Student: The target is an archaeal thioredoxin: MERLTGADFDGTKLSRDGTLAVTFSAKWCPYCRDFMAKFKTAELSVEKAMGDVTDEESALWDDFKLEVVPTLVLFRDGEAVWRRDGARHVGLNGADIDALRAAL

The starting minibinder is: GNVKDVDFGPISPEEAEDIVRGMEVAYDHPERHPQAGDYSTMDEAADDIVRRFAGPNVSEDIARKFRALFYERLRARLQ

Backbone model:
């Protein structure tokens, strides 16, 4: 699974074409670790990537107005077109992957 | 503080660093951490983070070591 950082974005614009499901994830977050295990193995009709926001200085925090991680975003031709924020004390789970599939 | 200087039992130094960083993020940026919330004390918040990350059976001795390292790092930043 590809790892993306702030260098791969201009503001909220992803610097590439195509459809990509990105989970913004931090190593210090146990909900991110648990969700990423499910996300990595999920069968999706689109490519998957991890947007690494472990660094609290990452511009991605402010540019995407990230609150709680993990946060799942669908990009089409570089534009964020669908988003699911993690819930406090829950994170994201398989139901959020199901919701992503419905949005594809 | 360095996680390699502390015996966290079965918890690897890499996992221990992630756990302590989670405590620091919850303190510095509570809006970003899914476990940041309305806890009665900082000890309770820190212990919840350890046990969510490493499991509910983490001993009180290990939890205390994590709190000590976290507070050491906070004190160093307030200098």
């Amino acid at each position: 699974m590809e790892r993306l950082t702030g260098a791969d974005f201009d503001g909220t614009k992803l610097s590439r074409d195509g459809t990509l499901a990105v989970t913004f994830s931090a190593k210090w977050c146990p909900y991110c670790r648990d969700f990423m295990a499910k996300f990595k193995t999920a069968e999706l009709s689109v490519e998957k990537a991890m947007g690494d926001v472990t660094d609290e200085e990452s511009a991605l925090w402010d540019d995407f107005k990230l609150e709680v991680v993990p946060t799942l975003v669908l990009f089409r031709d570089g534009e964020a077109v669908w988003r699911r924020d993690g819930a406090r004390h829950v994170g994201l789970n398989g139901a959020d992957i199901d919701a992503l599939r419905a949005a594809l | 503080g360095n996680v390699k200087d502390v015996d966290f039992g079965p918890i690897s130094p890499e996992e221990a660093e992630d756990i302590v960083r989670g405590m620091e993020v919850a303190y510095d940026h509570p809006e970003r951490h899914p476990q940041a919330g309305d806890y009665s004390t900082m000890d309770e918040a820190a212990d919840d983070i350890v046990r969510r990350f490493a499991g509910p059976n983490v001993s009180e001795d290990i939890a205390r070591k994590f709190r000590a390292l976290f507070y050491e790092r906070l004190r160093a930043r307030l200098q």

Tutor: All structures and effects here are computed predictions, with no binding measured.

Student: What happens with binder changes E31→Y and R32→L?

Tutor: Computed binding goes down sharply. In the starting loop, R32 lies against target W61 and hydrogen-bonds to the target backbone at E56 and V69, while E31's backbone bonds to target R88. The variant has no reliable placement. Losing arginine's reach and polar tip may matter, but the two changes cannot be separated.

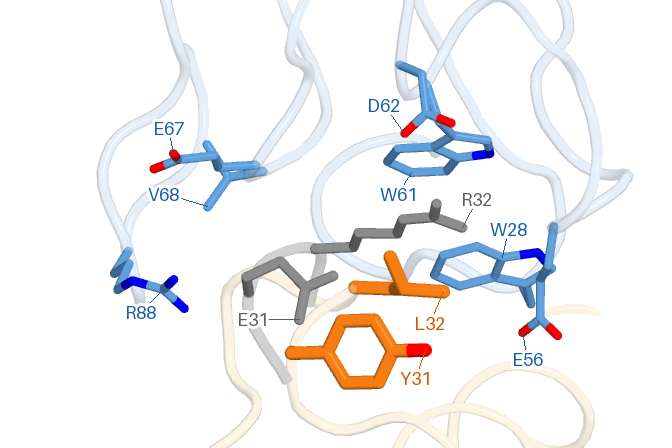
E31→Y and R32→L near target E56, W61 and R88, with old side chains gray, new ones orange and target residues blue. Here and below, any dashes link polar atoms that lie close in one sampled model; some don't hold up in repeat predictions, and the text doesn't count them.

Student: What about H33→M on the starting design?

Tutor: Predicted binding stays about level, so the change is not kept. Like histidine, methionine rests against target W28, and this loop position's backbone still bonds to target R88. A flexible, nonpolar side chain apparently can stand in for the ring.

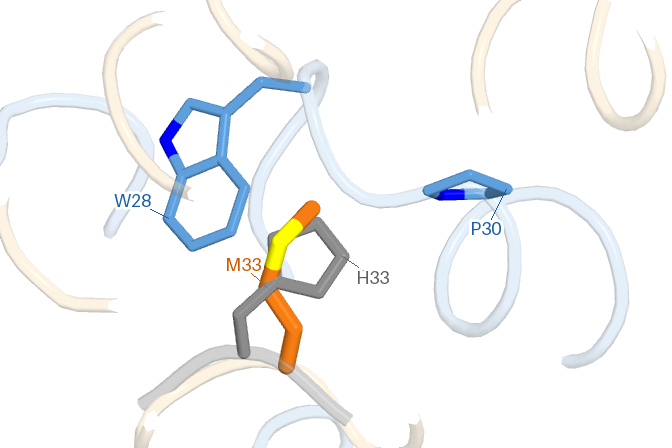
H33→M beside target W28 and P30.

Student: And D18→N with R52→A?

Tutor: Computed binding hardly moves, and the start remains the running best. In helix 1, N18 keeps aspartate's contact with target K27. In helix 2, alanine gives up most of R52's packing against target P30 and Y31, plus a salt bridge to target D34. It also removes a positive charge near target R33, so losses and gains may cancel.

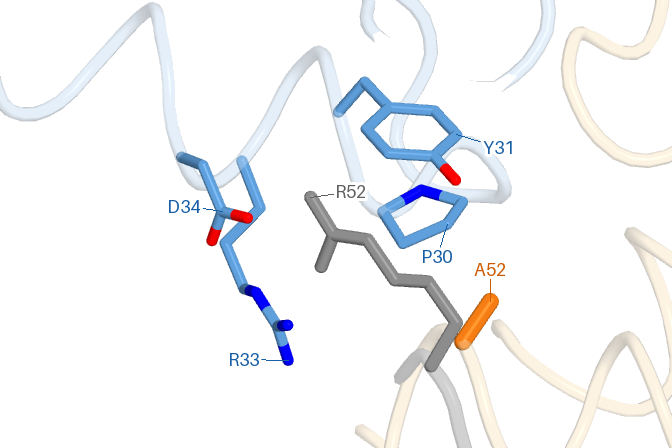
R52→A near target P30, Y31, R33 and D34.

Student: How do P34→V and Y39→T fare?

Tutor: They make a poorer predicted binder. Loop residue P34 fits against target C29, Y31 and V68 and shares a backbone hydrogen bond with target H89. Valine loses these and leans on target R88 and H89, while T39 loses only a glancing contact with that histidine. Proline's rigid ring may shape the loop to fit, though this pair does not isolate it.

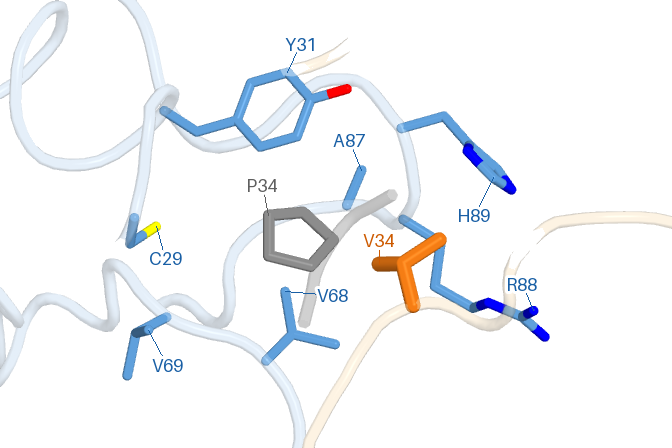
P34→V among target C29, Y31, V68, R88 and H89.

Student: What do D18→N and S40→K do?

Tutor: They are predicted to improve binding, and both enter the running best. The contacts do not explain why: position 18 touches target K27 before and after, and loop position 40 has no lasting target contact as either serine or lysine.

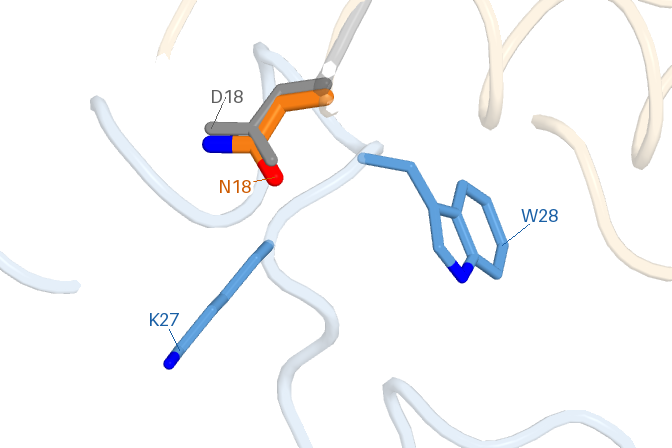
D18→N beside target K27 and W28.

Student: From there, what about V25→T and H33→F?

Tutor: This is a much poorer predicted binder. Both positions still touch target W28, and T25 in helix 1 adds a hydrogen bond to target E56. However, that glutamate loses its salt bridge with binder R21 and its contacts with binder H29. The new hydroxyl may compete with better partners, or the larger ring may shift the loop.

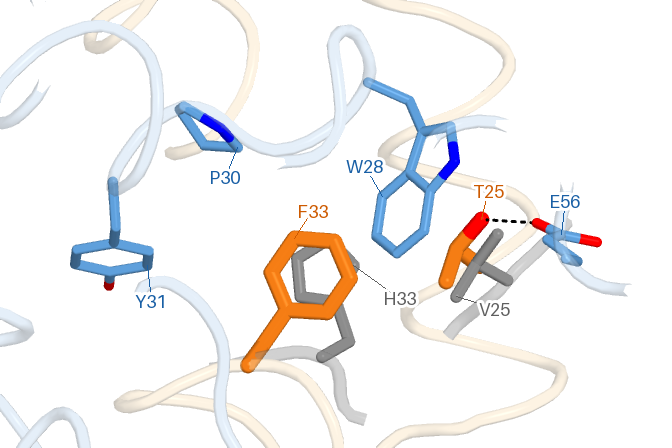
V25→T and H33→F near target W28, P30, Y31 and E56.

Student: Suppose the changes are N18→H and F53→I?

Tutor: Computed binding falls steeply, leaving no dependable bound arrangement. In the running best, N18 touches target K27, while F53 in helix 2 covers target W28, P30 and R33. A shorter, branched isoleucine plausibly cannot replace that broad aromatic face, though H18 may contribute too.

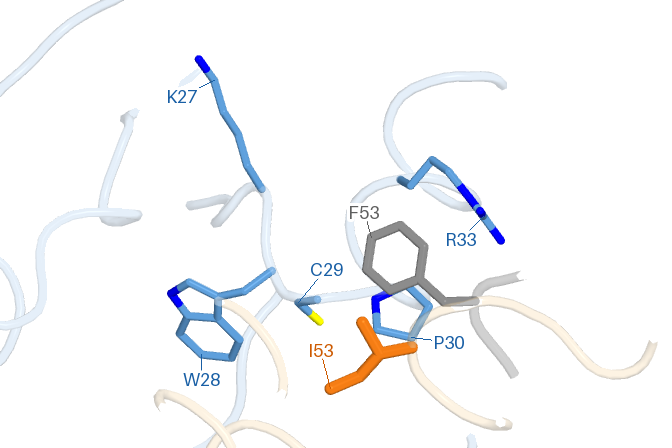
F53→I near target W28, P30 and R33, with the variant overlaid on the earlier design's pose.

Student: What follows from R32→M and P34→W?

Tutor: The pair is predicted to impair binding severely. M32 touches target W28 in place of arginine's contacts with target E56 and W61. W34 lies against target P30 and Y31, losing proline's contacts with target C29, V68 and H89. The loop seems to sit differently, perhaps because tryptophan is too bulky for proline's niche.

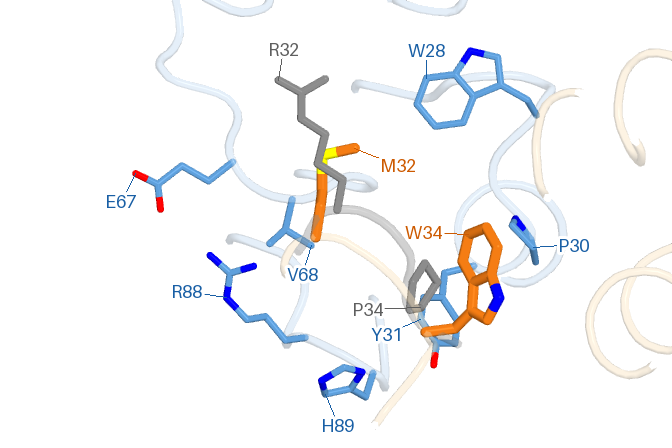
R32→M and P34→W near target W28, P30 and Y31, with the old binder overlaid on the new pose.

Student: And D28→V alone?

Tutor: Computed binding goes up, and V28 joins the running best. The aspartate in helix 1 sits near target E56, another negative charge, whereas valine makes no persistent target contact. The gain therefore probably comes from relieving repulsion. Hydrogen bonds also appear from binder R21, E31 and R32 to the target backbone at T54, V68 and V69, respectively.

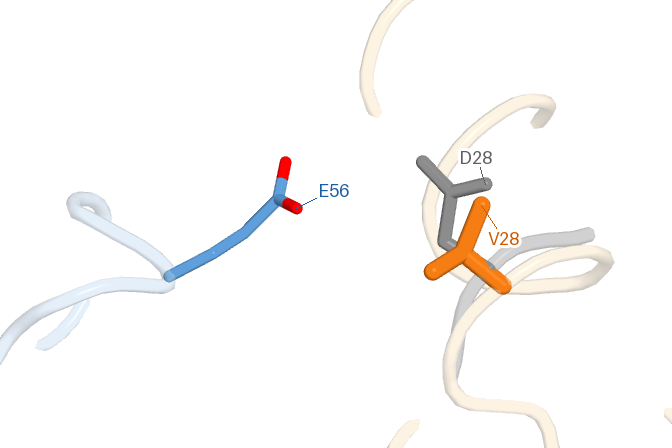
D28→V beside target E56.

Student: How about R21→E with R52→D?

Tutor: Predicted binding drops a long way. In helix 1, E21 still touches target W28 but loses the bond to target T54's backbone. D52 lets go of target P30, Y31 and D34. Both changes put acids near target acids, E56 and D34, so repulsion is plausible at either site.

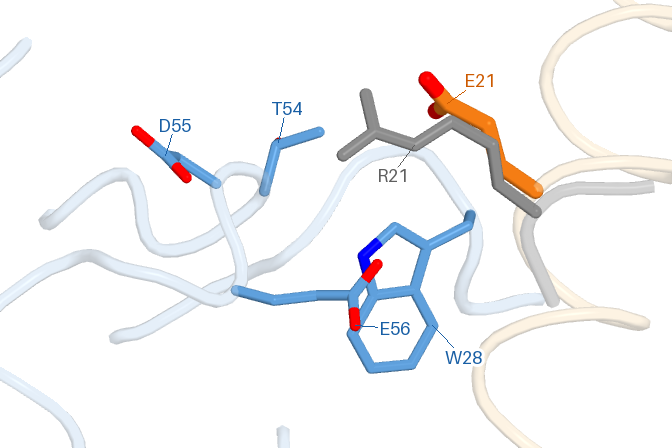
R21→E near target W28, T54, D55 and E56.

Student: What does G22→F do together with H33→M?

Tutor: It gives a far poorer predicted binder, whose placement is uncertain. G22 in helix 1 only grazes target W28, which binder H33 also contacts. Since H33→M alone is neutral in the starting design, suspicion falls on phenylalanine crowding a spot where glycine leaves room.

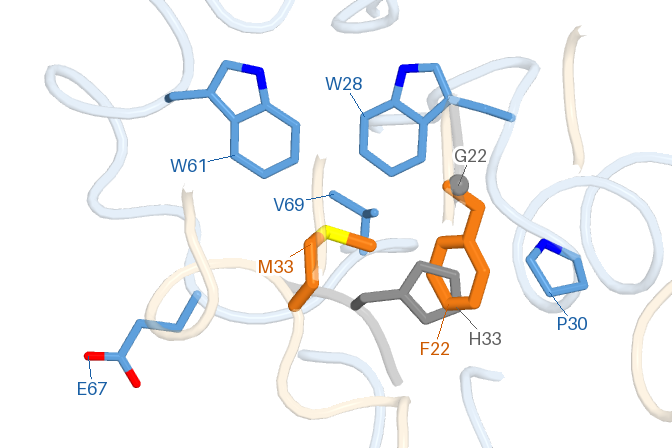
G22→F and H33→M near target W28, P30 and W61.

Student: And V25→L with H33→N?

Tutor: Computed binding goes down heavily, and no trustworthy pose emerges. V25 and H33 both rest against target W28, with V25 also touching target E56. Leucine may be too long, or asparagine too small and polar to cover the tryptophan.

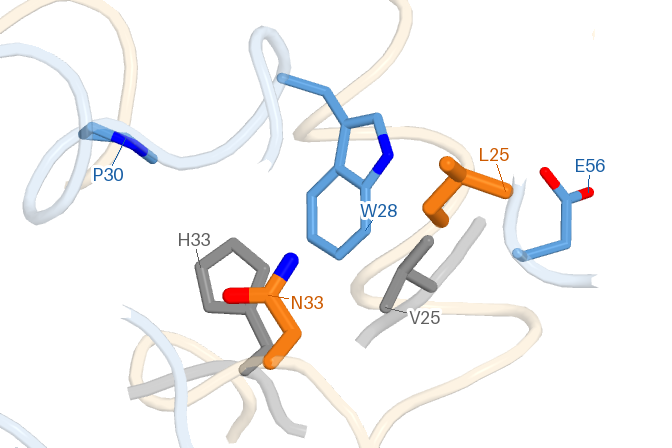
V25→L and H33→N around target W28, P30 and E56.

Student: What happens with E31→P and Q35→K in the loop?

Tutor: They are predicted to impair binding greatly. E31's backbone bonds to target V68 and R88, whereas proline merely brushes them. K35 retains glutamine's contact with target Y31. Proline lacks an amide hydrogen and restricts backbone shape, which could explain the lost bonds, but lysine's share is unknown.

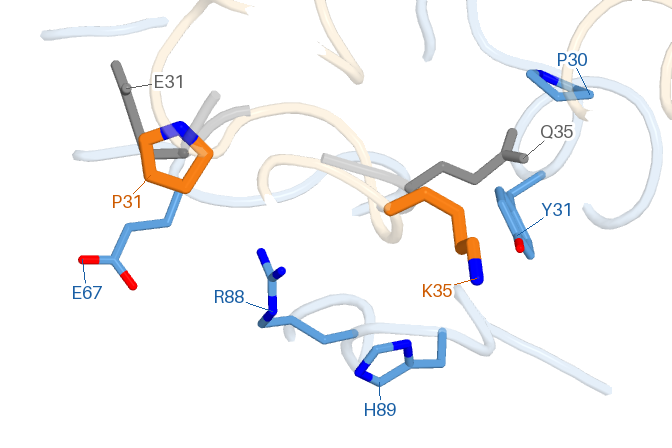
E31→P and Q35→K near target Y31, E67 and R88.

Student: What about F53→Y?

Tutor: Computed binding is essentially unchanged, so F53 stays. Tyrosine preserves the packing against target W28, P30 and R33 and adds a hydrogen bond to target K27's backbone. Elsewhere, some bonds form while those to target T54, V68 and V69 disappear. The shared aromatic ring seems to be what counts.

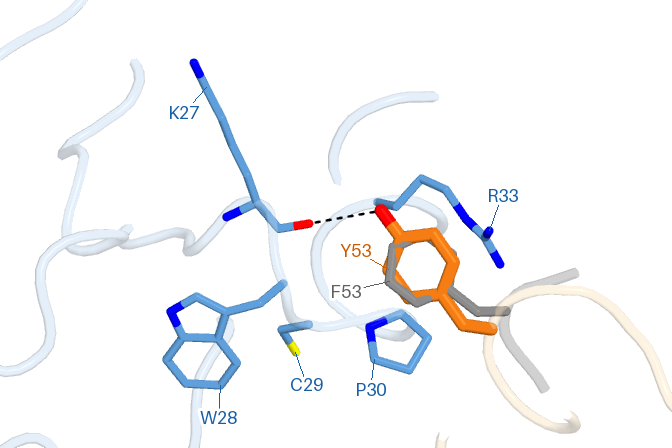
F53→Y against target K27, W28, P30 and R33.

Student: How do R21→Q and H33→M turn out?

Tutor: This variant is a better predicted binder and becomes the running best. Q21 keeps arginine's contacts with target W28 and T54 and adds a hydrogen bond to target E56. M33 loses the backbone bond to target R88 but now touches target P30 as well as W28. An amide may suit the polar patch and methionine the nonpolar rings, though neither is isolated in this background.

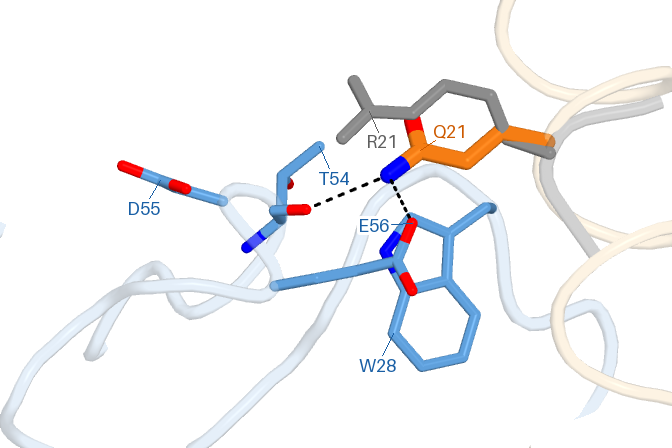
R21→Q beside target W28, T54, D55 and E56.

Student: And Q35→N with R52→E?

Tutor: Computed binding goes down. N35 still touches target Y31. E52 keeps contact with target P30 and gains a backbone bond to target R33, but loses arginine's packing against target Y31. Binder M33 also slips off target P30. Thinner packing or an acid near target D34 could be responsible, as could the shorter N35.

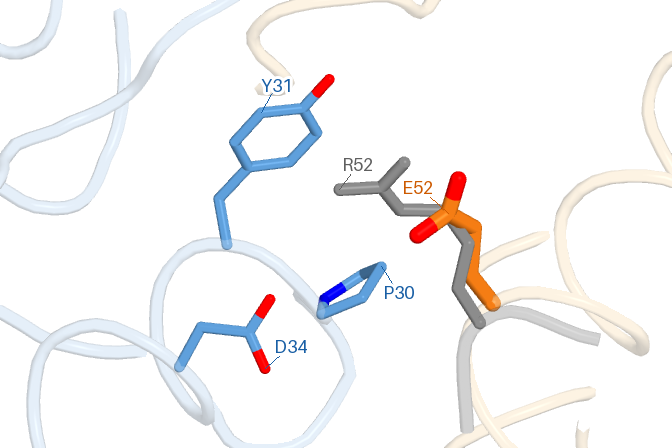
R52→E near target P30, Y31 and D34.

Student: What comes of R32→H and R52→L?

Tutor: Predicted binding suffers badly, with no convincing pose. R32 lies against target W28 and W61 and shares a backbone bond with target V69, while R52 covers target P30 and Y31. Alanine at 52 is tolerated in an earlier pair, so the shorter histidine at 32 is the likelier cause.

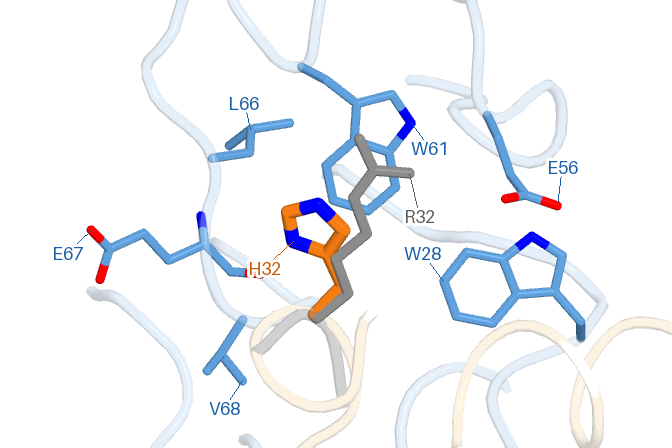
R32→H among target W28, E56, W61 and E67.

Student: What does R32→E do by itself?

Tutor: It is predicted to impair binding drastically, and the variant cannot be placed reliably. This isolates position 32. Arginine's long, flat-tipped cation probably suits target W28 and W61 and the nearby acids, whereas glutamate would bring negative charge toward target E56 and E67.

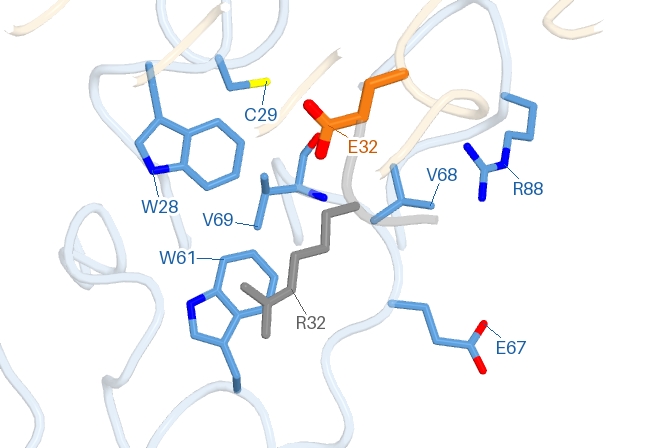
R32→E near target W28, W61, E67 and V69, with the variant overlaid on the earlier design's pose.

Student: Which design is best overall?

Tutor: The one carrying D18→N, R21→Q, D28→V, H33→M and S40→K, a far better predicted binder than the start, with a confidently modelled interface: GNVKDVDFGPISPEEAENIVQGMEVAYVHPERMPQAGDYKTMDEAADDIVRRFAGPNVSEDIARKFRALFYERLRARLQ

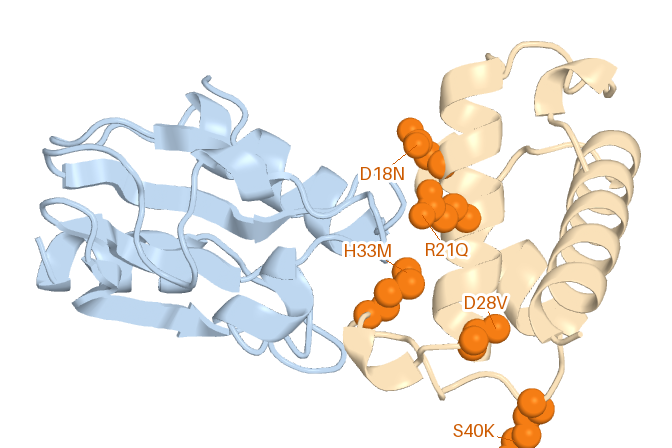
The final complex, with the target pale blue, the binder pale orange and side chains that differ from the start as orange spheres.

Student: So what does this target want from a binder?

Tutor: The predictions favor close packing around target W28, P30 and Y31. In the binder's loop, that means arginine at 32 against the target's tryptophans, proline at 34, and methionine or histidine at 33, with a backbone free to bond to target V69 and H89. In the helices, they favor valine at 25 and phenylalanine or tyrosine at 53. Near target E56, they prefer a hydrogen-bond donor such as glutamine at binder position 21 and an uncharged residue such as valine at 28.

They argue against acids at binder positions 28 and 32. With less certainty, because the changes come in pairs, they also disfavor acids at 21 and 52, bulky rings at 22 and 34, and proline at 31.